Mutating a minibinder against a tyrosine-type recombinase/integrase

The target, a tyrosine-type recombinase/integrase from Enterobacterales, has this sequence: MGNAMVALKTAGEVKAVSAELAKNKKTNLFRCLWAMQFESALRFGDAVKLTWVQFAEGKTHLSIKQEKTGKLHKVAITPAMRFIVQARREEAADRPCFGEYIFSLSDLRSKGQPVSHNAVLTEYGKCGRRAGFQDVGSHTPRKS

The starting design is a 78-residue minibinder: QEGEEESRRKLRKEISIGLRAQFVVSALREFISAVREFIRAKRSGEESEEEEERHRERIKRKLEIFLSGLKILAELIQ

Co-folded model of the target and the binder:
Amino acid sequence: MGNAMVALKTAGEVKAVSAELAKNKKTNLFRCLWAMQFESALRFGDAVKLTWVQFAEGKTHLSIKQEKTGKLHKVAITPAMRFIVQARREEAADRPCFGEYIFSLSDLRSKGQPVSHNAVLTEYGKCGRRAGFQDVGSHTPRKS
Amino acid sequence: QEGEEESRRKLRKEISIGLRAQFVVSALREFISAVREFIRAKRSGEESEEEEERHRERIKRKLEIFLSGLKILAELIQ
């Protein structure tokens, strides 16, 4: 029982959670955010606020101003990150409230705002338990 | 020894490969779904030329995404 509380430690475990997140028929947002956190190593608060403009053609780095410290951090944009953003664009572009944020549900209720921390924690936790893991949360991708 | 740091670097690479592979499989499924929808629409015979062109453009985009993802995955695993 105690060992079931351990955070994810293998590629197989990360993939299993990703596979459960992929079953969401209404949005690929959570699966894409999961992957972006691993690819970028950004904190949830920074990753969830990524914008389309930050990934404009020709950009080679993200300049992220950390919410708590105000310090500027540069993160190299990889082809994998651009692929994730493209997958988000395919979904979000057809929604009624397409806005500035990549990780918005872009529906009428969200009004283009980023998905909430609680929504992410709920979905990651649910899919984590479906994959057989406890304590999957929004920090898990970055800590790996 | 630095075995633990080597293991972590290898783990991060395995995670990246695995997640990218899952995205490629999903892109393939979306392409197949777009083709099936096009065939279904053609069988109905009730869609306009403009609607048929939208189906063709959707299929082309899904194929390009799948092929791009496959290229990126292949380059990563060498």

The site is mostly helical. The binder's first helix lies across the target's Ala11, Val14, Ala35 and Phe38, with polar partners such as Ser18, Arg31 and Glu39 nearby. Its second helix follows the target from Pro79 past Phe83 to Glu90. All structures and binding outcomes here are computed, and none is measured. Each step mutates the running best, which is initially the starting design.

Consider Ile65Pro. Relative to the running best, its predicted affinity is lowered. Ile65, in the binder's second helix, rests against the target's Phe83, Gln86 and Glu90, whereas the proline variant cannot be placed reliably on the target. Proline lacks the backbone NH that a helix uses for hydrogen bonding, so it probably distorts this segment.

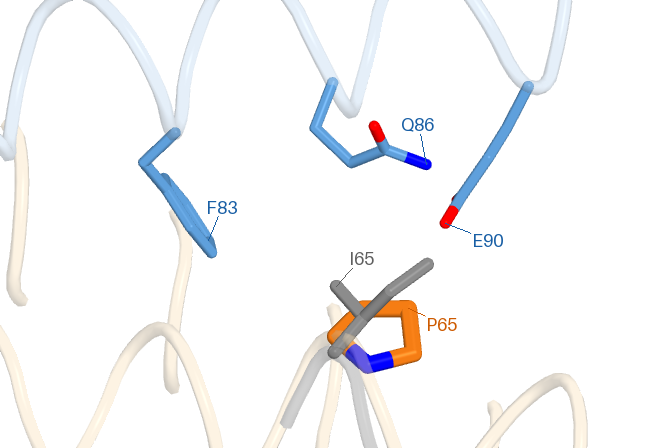
Ile65Pro near the target's Phe83, Gln86 and Glu90, with the old side chain gray, the new one orange and target residues blue. Each close-up shows one of several predicted models, with close polar atoms joined by dashes; the text goes by what most predictions agree on, which may be fewer bonds.

With Gly18Asp, predicted binding goes down. Gly18, in the binder's first helix, only grazes the target's Lys15, and aspartate leaves the binding arrangement uncertain. Opposite charges might attract here, but perhaps there is too little room for the side chain.

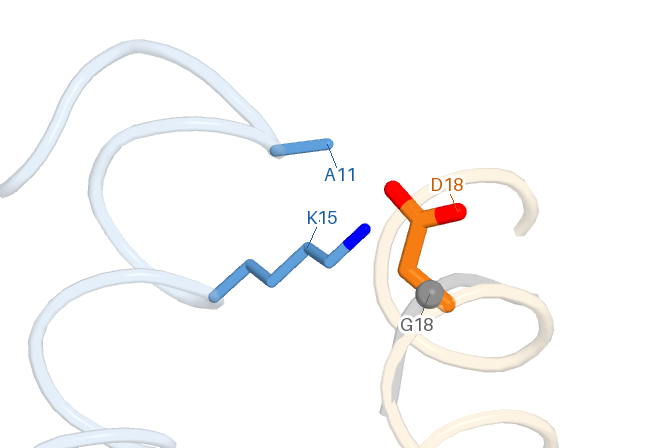
Gly18Asp with the target's Ala11 and Lys15.

By the model's reckoning, the Arg20Tyr variant is a stronger binder than the running best. Arg20, in the first helix, forms a salt bridge with the target's Glu39 and leans on Ala80. Tyrosine gives up the bridge and lies against Ala80 and Phe83. The binder's Leu19 and Phe23 gain contact with the target's Lys15 and Ala87, respectively, while its Ile65 and Ile72 withdraw from Gln86 and Phe83. An uncharged residue may suit this largely nonpolar spot. Arg20Tyr is carried forward.

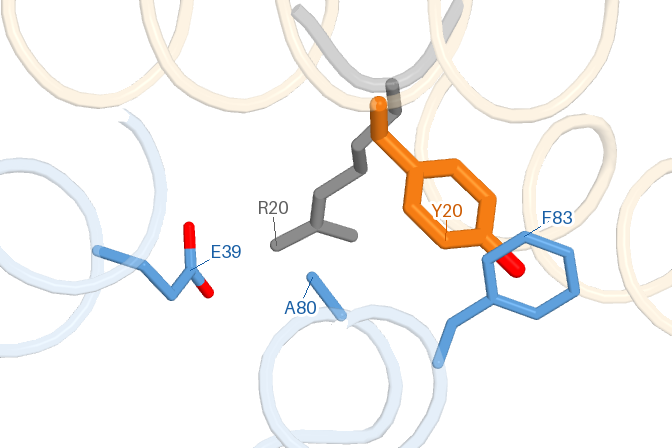
Arg20Tyr with the target's Glu39, Ala80 and Phe83.

The binder bearing Ile15Phe is predicted to stick to the target far worse than the running best. Ile15, in the first helix, nestles among the target's Ala11, Val14 and Phe38. Phenylalanine is also hydrophobic, yet no dependable complex emerges, which suggests that its broad ring does not fit.

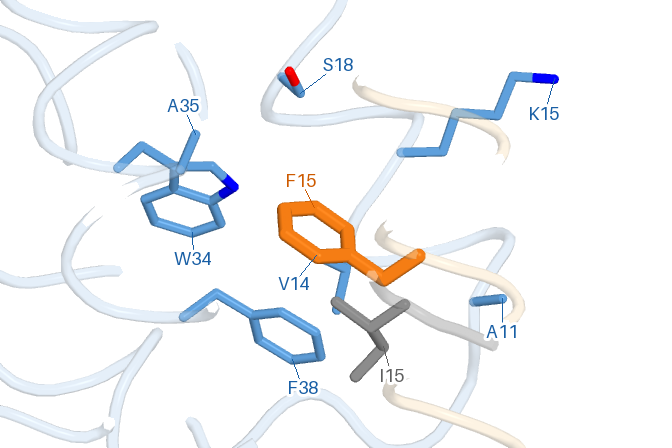
Ile15Phe amid target residues including Ala11, Val14 and Phe38.

The Ile65Leu variant should, in the model, bind less tightly than the running best. Leucine keeps isoleucine's contacts with the target's Phe83 and Glu90 and adds Gln86 and Ala87, and the binder's Arg61 gains a salt bridge to the target's Asp94. However, the binder's Phe23 parts from the target's Ile84 and Ala87. Isoleucine's particular shape may let the two helices seat better together.

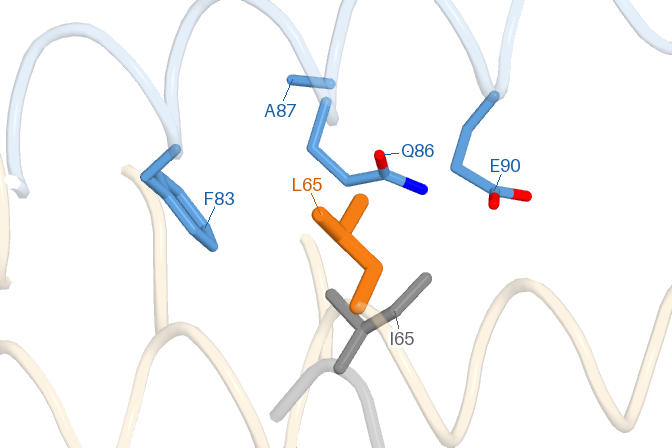
Ile65Leu with the target's Phe83, Gln86, Ala87 and Glu90.

Consider Arg12Thr, which lowers the computed affinity. Arg12, in the binder's first helix, brushes the target's Phe38, Glu39, Ala41 and Ser144, while threonine makes no lasting contact. Arginine's reach, or its positive charge near Glu39, may matter more than such light contacts suggest.

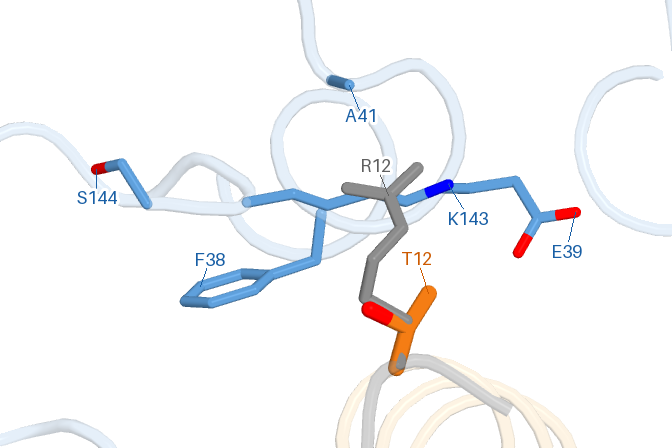
Arg12Thr with the target's Phe38, Glu39, Ala41, Lys143 and Ser144.

What happens to predicted binding with Leu19Val is that it drops sharply. Leu19 extends from the first helix to the target's Val14, Lys15, Ala35 and Phe38. With valine, the model finds no convincing placement. A shorter side chain probably leaves this hydrophobic patch underfilled, and valine is also less favorable in a helix.

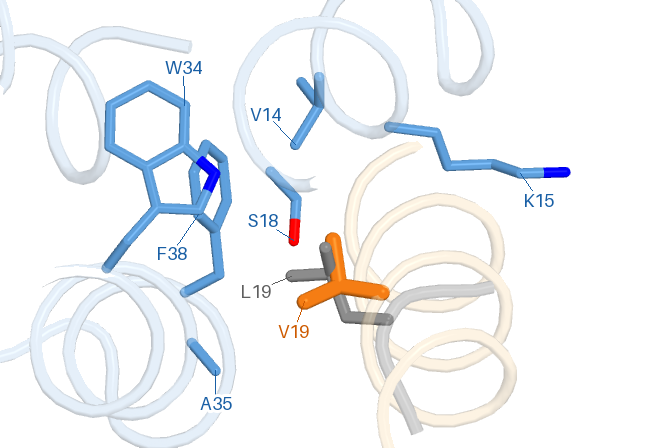
Leu19Val amid target residues including Val14, Lys15, Ala35 and Phe38.

By the model's reckoning, Glu14Trp makes a weaker binder. Glu14, in the first helix, sits against the target's Ala11, which tryptophan only skims. The binder's Ile65 regains the target's Gln86, but its Leu11 and Gln22 lose their packing against Thr10 and Lys15, respectively. The large ring apparently finds little to cover.

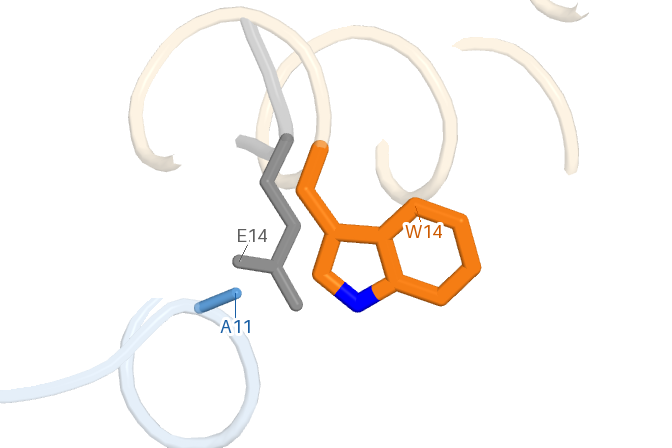
Glu14Trp beside the target's Ala11.

The binder bearing Arg12Ser is expected to stick less well than the running best. Serine retains none of arginine's glancing contacts around the target's Phe38 and Glu39, although the binder's Ile65 picks up the target's Gln86. As with threonine, a short, neutral side chain seems a poor substitute for a long, positive one.

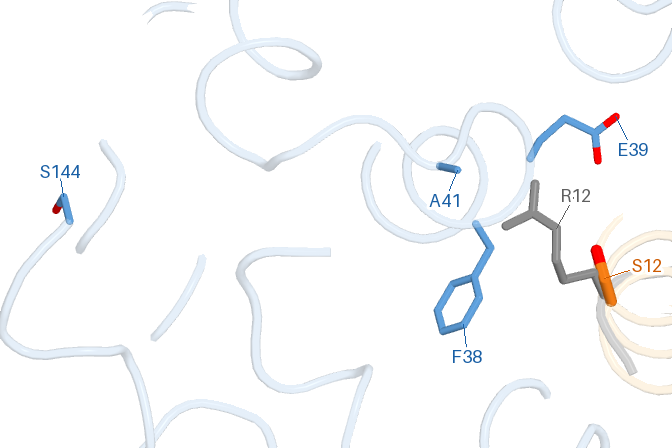
Arg12Ser with the target's Phe38, Glu39, Ala41 and Ser144.

The Glu14Ile variant is predicted to bind less tightly than the running best. Isoleucine loses glutamate's contact with the target's Ala11. The binder's Leu11 reaches the target's Ala7, but its Leu19 and Gln22 both stop packing against Lys15. Hydrophobicity appears to offer little at this position.

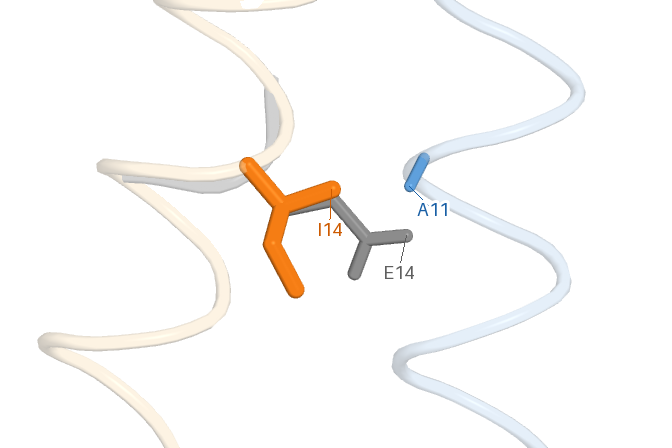
Glu14Ile beside the target's Ala11.

Consider Ile15Ser. Its modeled affinity falls far below that of the running best. Where isoleucine meets the target's Ala11, Val14 and Phe38, serine keeps only Val14. The binder's Arg12 and Leu19 settle against the target's Ala41 and Trp34, while its Glu14 and Phe23 leave Ala11 and Ile84. Together with the phenylalanine result, this suggests a pocket that needs a nonpolar side chain of about isoleucine's size.

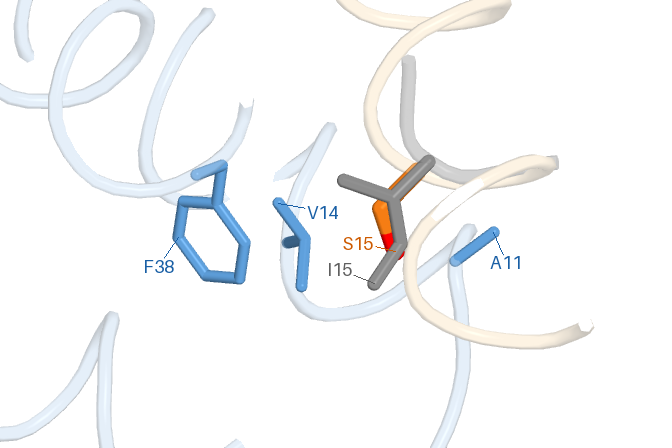
Ile15Ser with the target's Ala11, Val14 and Phe38.

With Glu14Leu, computed binding goes down. Leucine makes only faint contact with the target's Ala11. The binder's Ile65 gains the target's Gln86, but its Leu19 slips off Lys15 and Phe38. Tryptophan, isoleucine and leucine all remove a negative charge and each loosens packing around the target's Lys15, so the charge may help, although no salt bridge is seen.

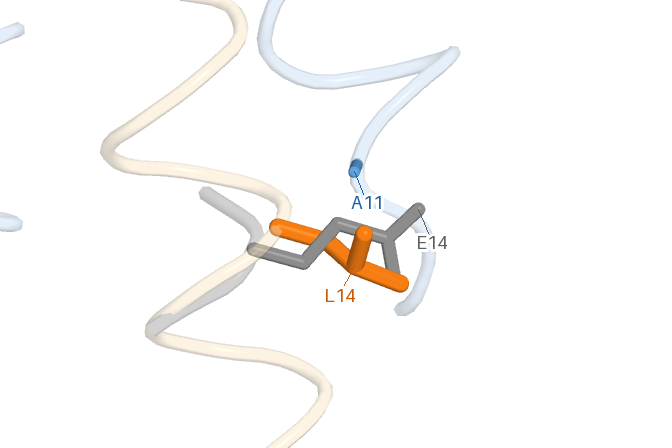
Glu14Leu beside the target's Ala11.

By the model's reckoning, Arg61Asn binds more weakly than the running best. Arg61, in the second helix, forms a salt bridge with the target's Glu90. Asparagine is shorter and neutral and has no consistent partner, so the missing charge pair is the likely cause.

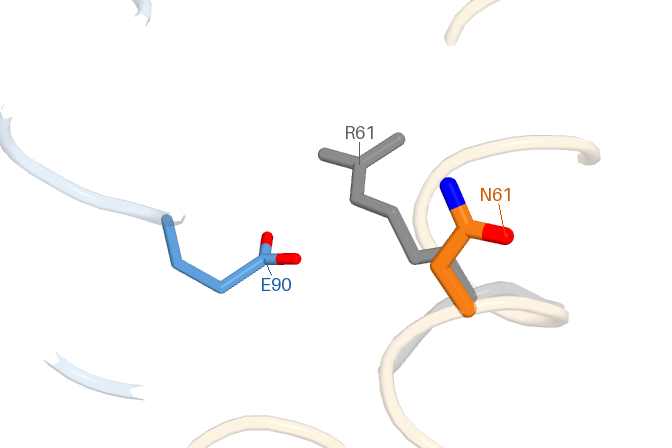
Arg61Asn near the target's Glu90.

The binder bearing Tyr20Gln is predicted to stick far better than the running best. Tyrosine presses against the target's Ala80 and Phe83, whereas glutamine meets them only lightly. The binder's Ile65 and Ile72 recover the target's Gln86 and Phe83, while its Glu14 loses Ala11 and its Leu19 loses Lys15 and Phe38. These exchanges do not explain so large a gain. One possibility is that glutamine avoids both arginine's charge and tyrosine's bulk. Tyr20Gln is carried forward.

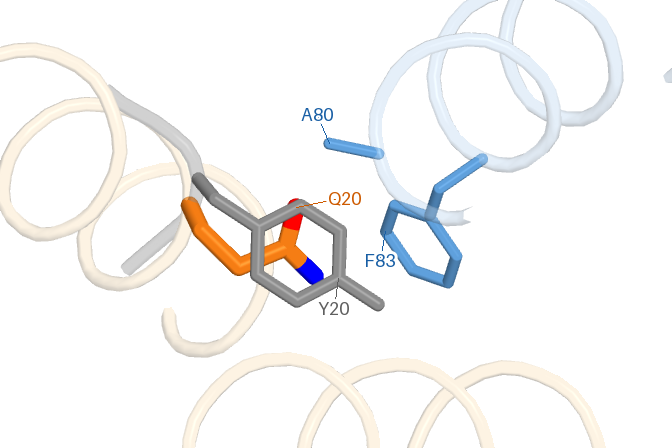
Tyr20Gln with the target's Ala80 and Phe83.

The Ser68Ala variant should, by prediction, bind about as well as the running best. At this second-helix position, serine and alanine both just graze the target's Phe83, so the hydroxyl seems dispensable. The running best keeps serine.

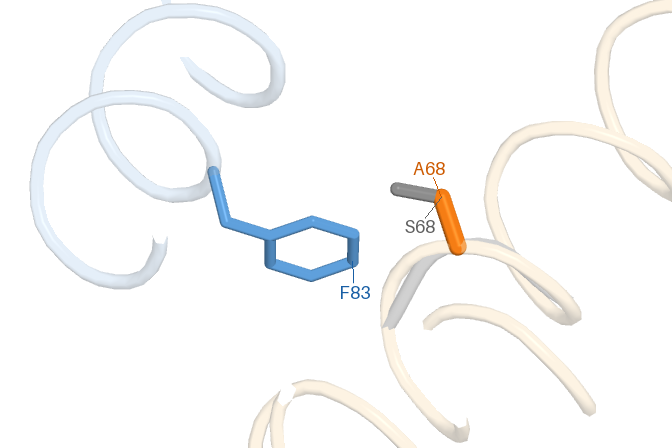
Ser68Ala beside the target's Phe83.

Consider Ile72Thr. The predicted affinity is neither clearly raised nor lowered. Threonine branches as isoleucine does and preserves the second helix's contacts with the target's Pro79 and Phe83, which may be all this position requires. The binder's Glu14, Leu19 and Gln20 also settle against the target's Ala11, Lys15 and Phe83, respectively, to no evident benefit. Isoleucine stays.

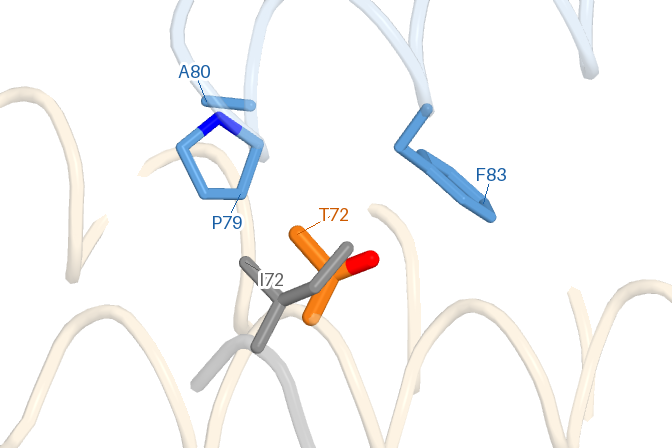
Ile72Thr with the target's Pro79, Ala80 and Phe83.

What happens to modeled binding with Ile65Trp is that it declines. Tryptophan keeps isoleucine's contacts with the target's Phe83, Gln86 and Glu90 and adds Ala87. The binder's Glu30 now lies close to the target's Glu90, where like charges may repel. As with leucine, wider contact does not help, which again suggests that isoleucine's shape matters.

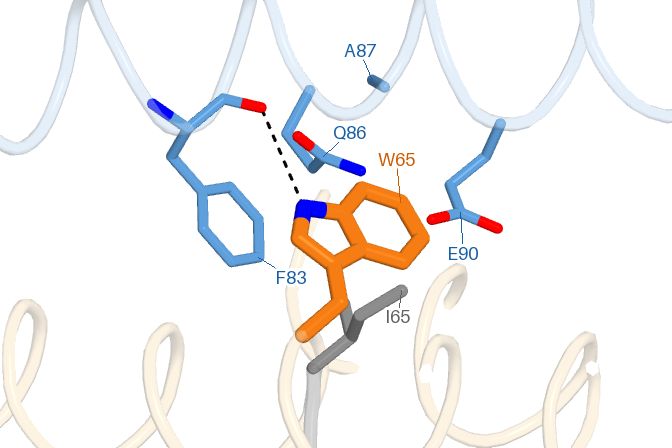
Ile65Trp with the target's Phe83, Gln86, Ala87 and Glu90.

By the model's reckoning, Ser26Ala is about as good a binder as the running best. Ser26, in the first helix, hydrogen-bonds to the target's Arg31, which alanine merely brushes. The binder's Gln22 also loses its backbone hydrogen bond to Arg31 and its packing against Lys15, while its Phe23 gains the target's Ala87. Those bonds may be worth little, or alanine's preference for helices may compensate. The mutation is not kept.

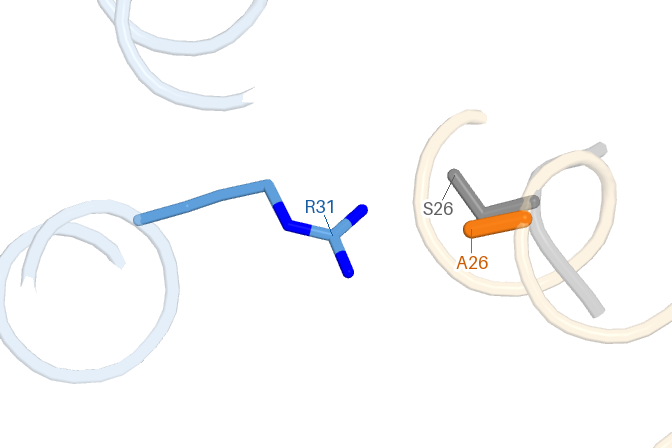
Ser26Ala beside the target's Arg31.

The binder bearing Ser68Asp is expected to stick about as well as the running best. Aspartate, like serine, hardly engages the target's Phe83, so the position is probably exposed enough to tolerate a charge. The running best is unchanged.

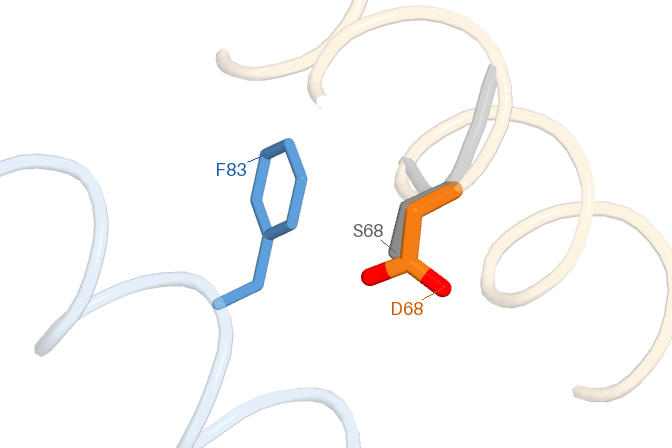
Ser68Asp beside the target's Phe83.

The best design overall differs from the start only by Arg20Gln, reached by way of tyrosine. It is predicted to bind far better than the start, with a confidently modeled interface. Its sequence is: QEGEEESRRKLRKEISIGLQAQFVVSALREFISAVREFIRAKRSGEESEEEEERHRERIKRKLEIFLSGLKILAELIQ

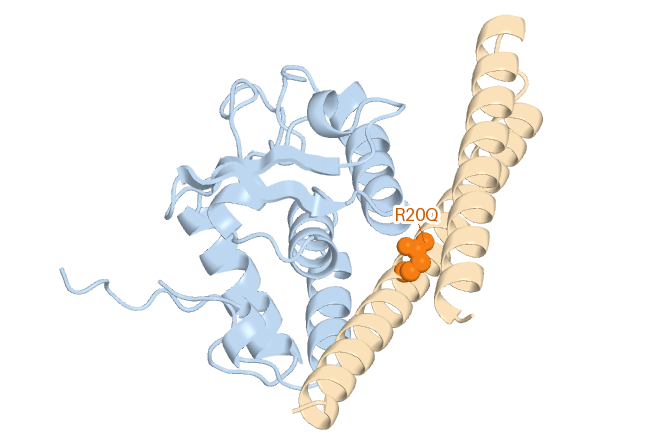
The whole final complex, with the target pale blue, the binder pale orange and the side chain that differs from the start shown as orange spheres.

The predictions favor closely fitted aliphatic side chains at the center of the interface: the binder's Ile15 and Leu19 over the target's Ala11, Val14, Ala35 and Phe38, and its Ile65 along Phe83, Gln86 and Glu90. The binder's Leu11, Ser16, Gln22, Phe23 and Lys62 also make contacts, but their importance is untested. At binder position 20, neutral, slender glutamine is favored over tyrosine, and both over arginine, despite its salt bridge.

Around this core, the predictions favor keeping the binder's Arg61 opposite the target's Glu90, along with its Arg12, Glu14 and Gly18. Binder positions 26, 68 and 72 tolerate the small side chains tried. The changes they disfavor are a ring or a small polar residue at 15, shortening 19, proline, leucine or tryptophan at 65, aspartate at 18, hydrophobic residues at 14, and short, neutral residues at 12 or 61.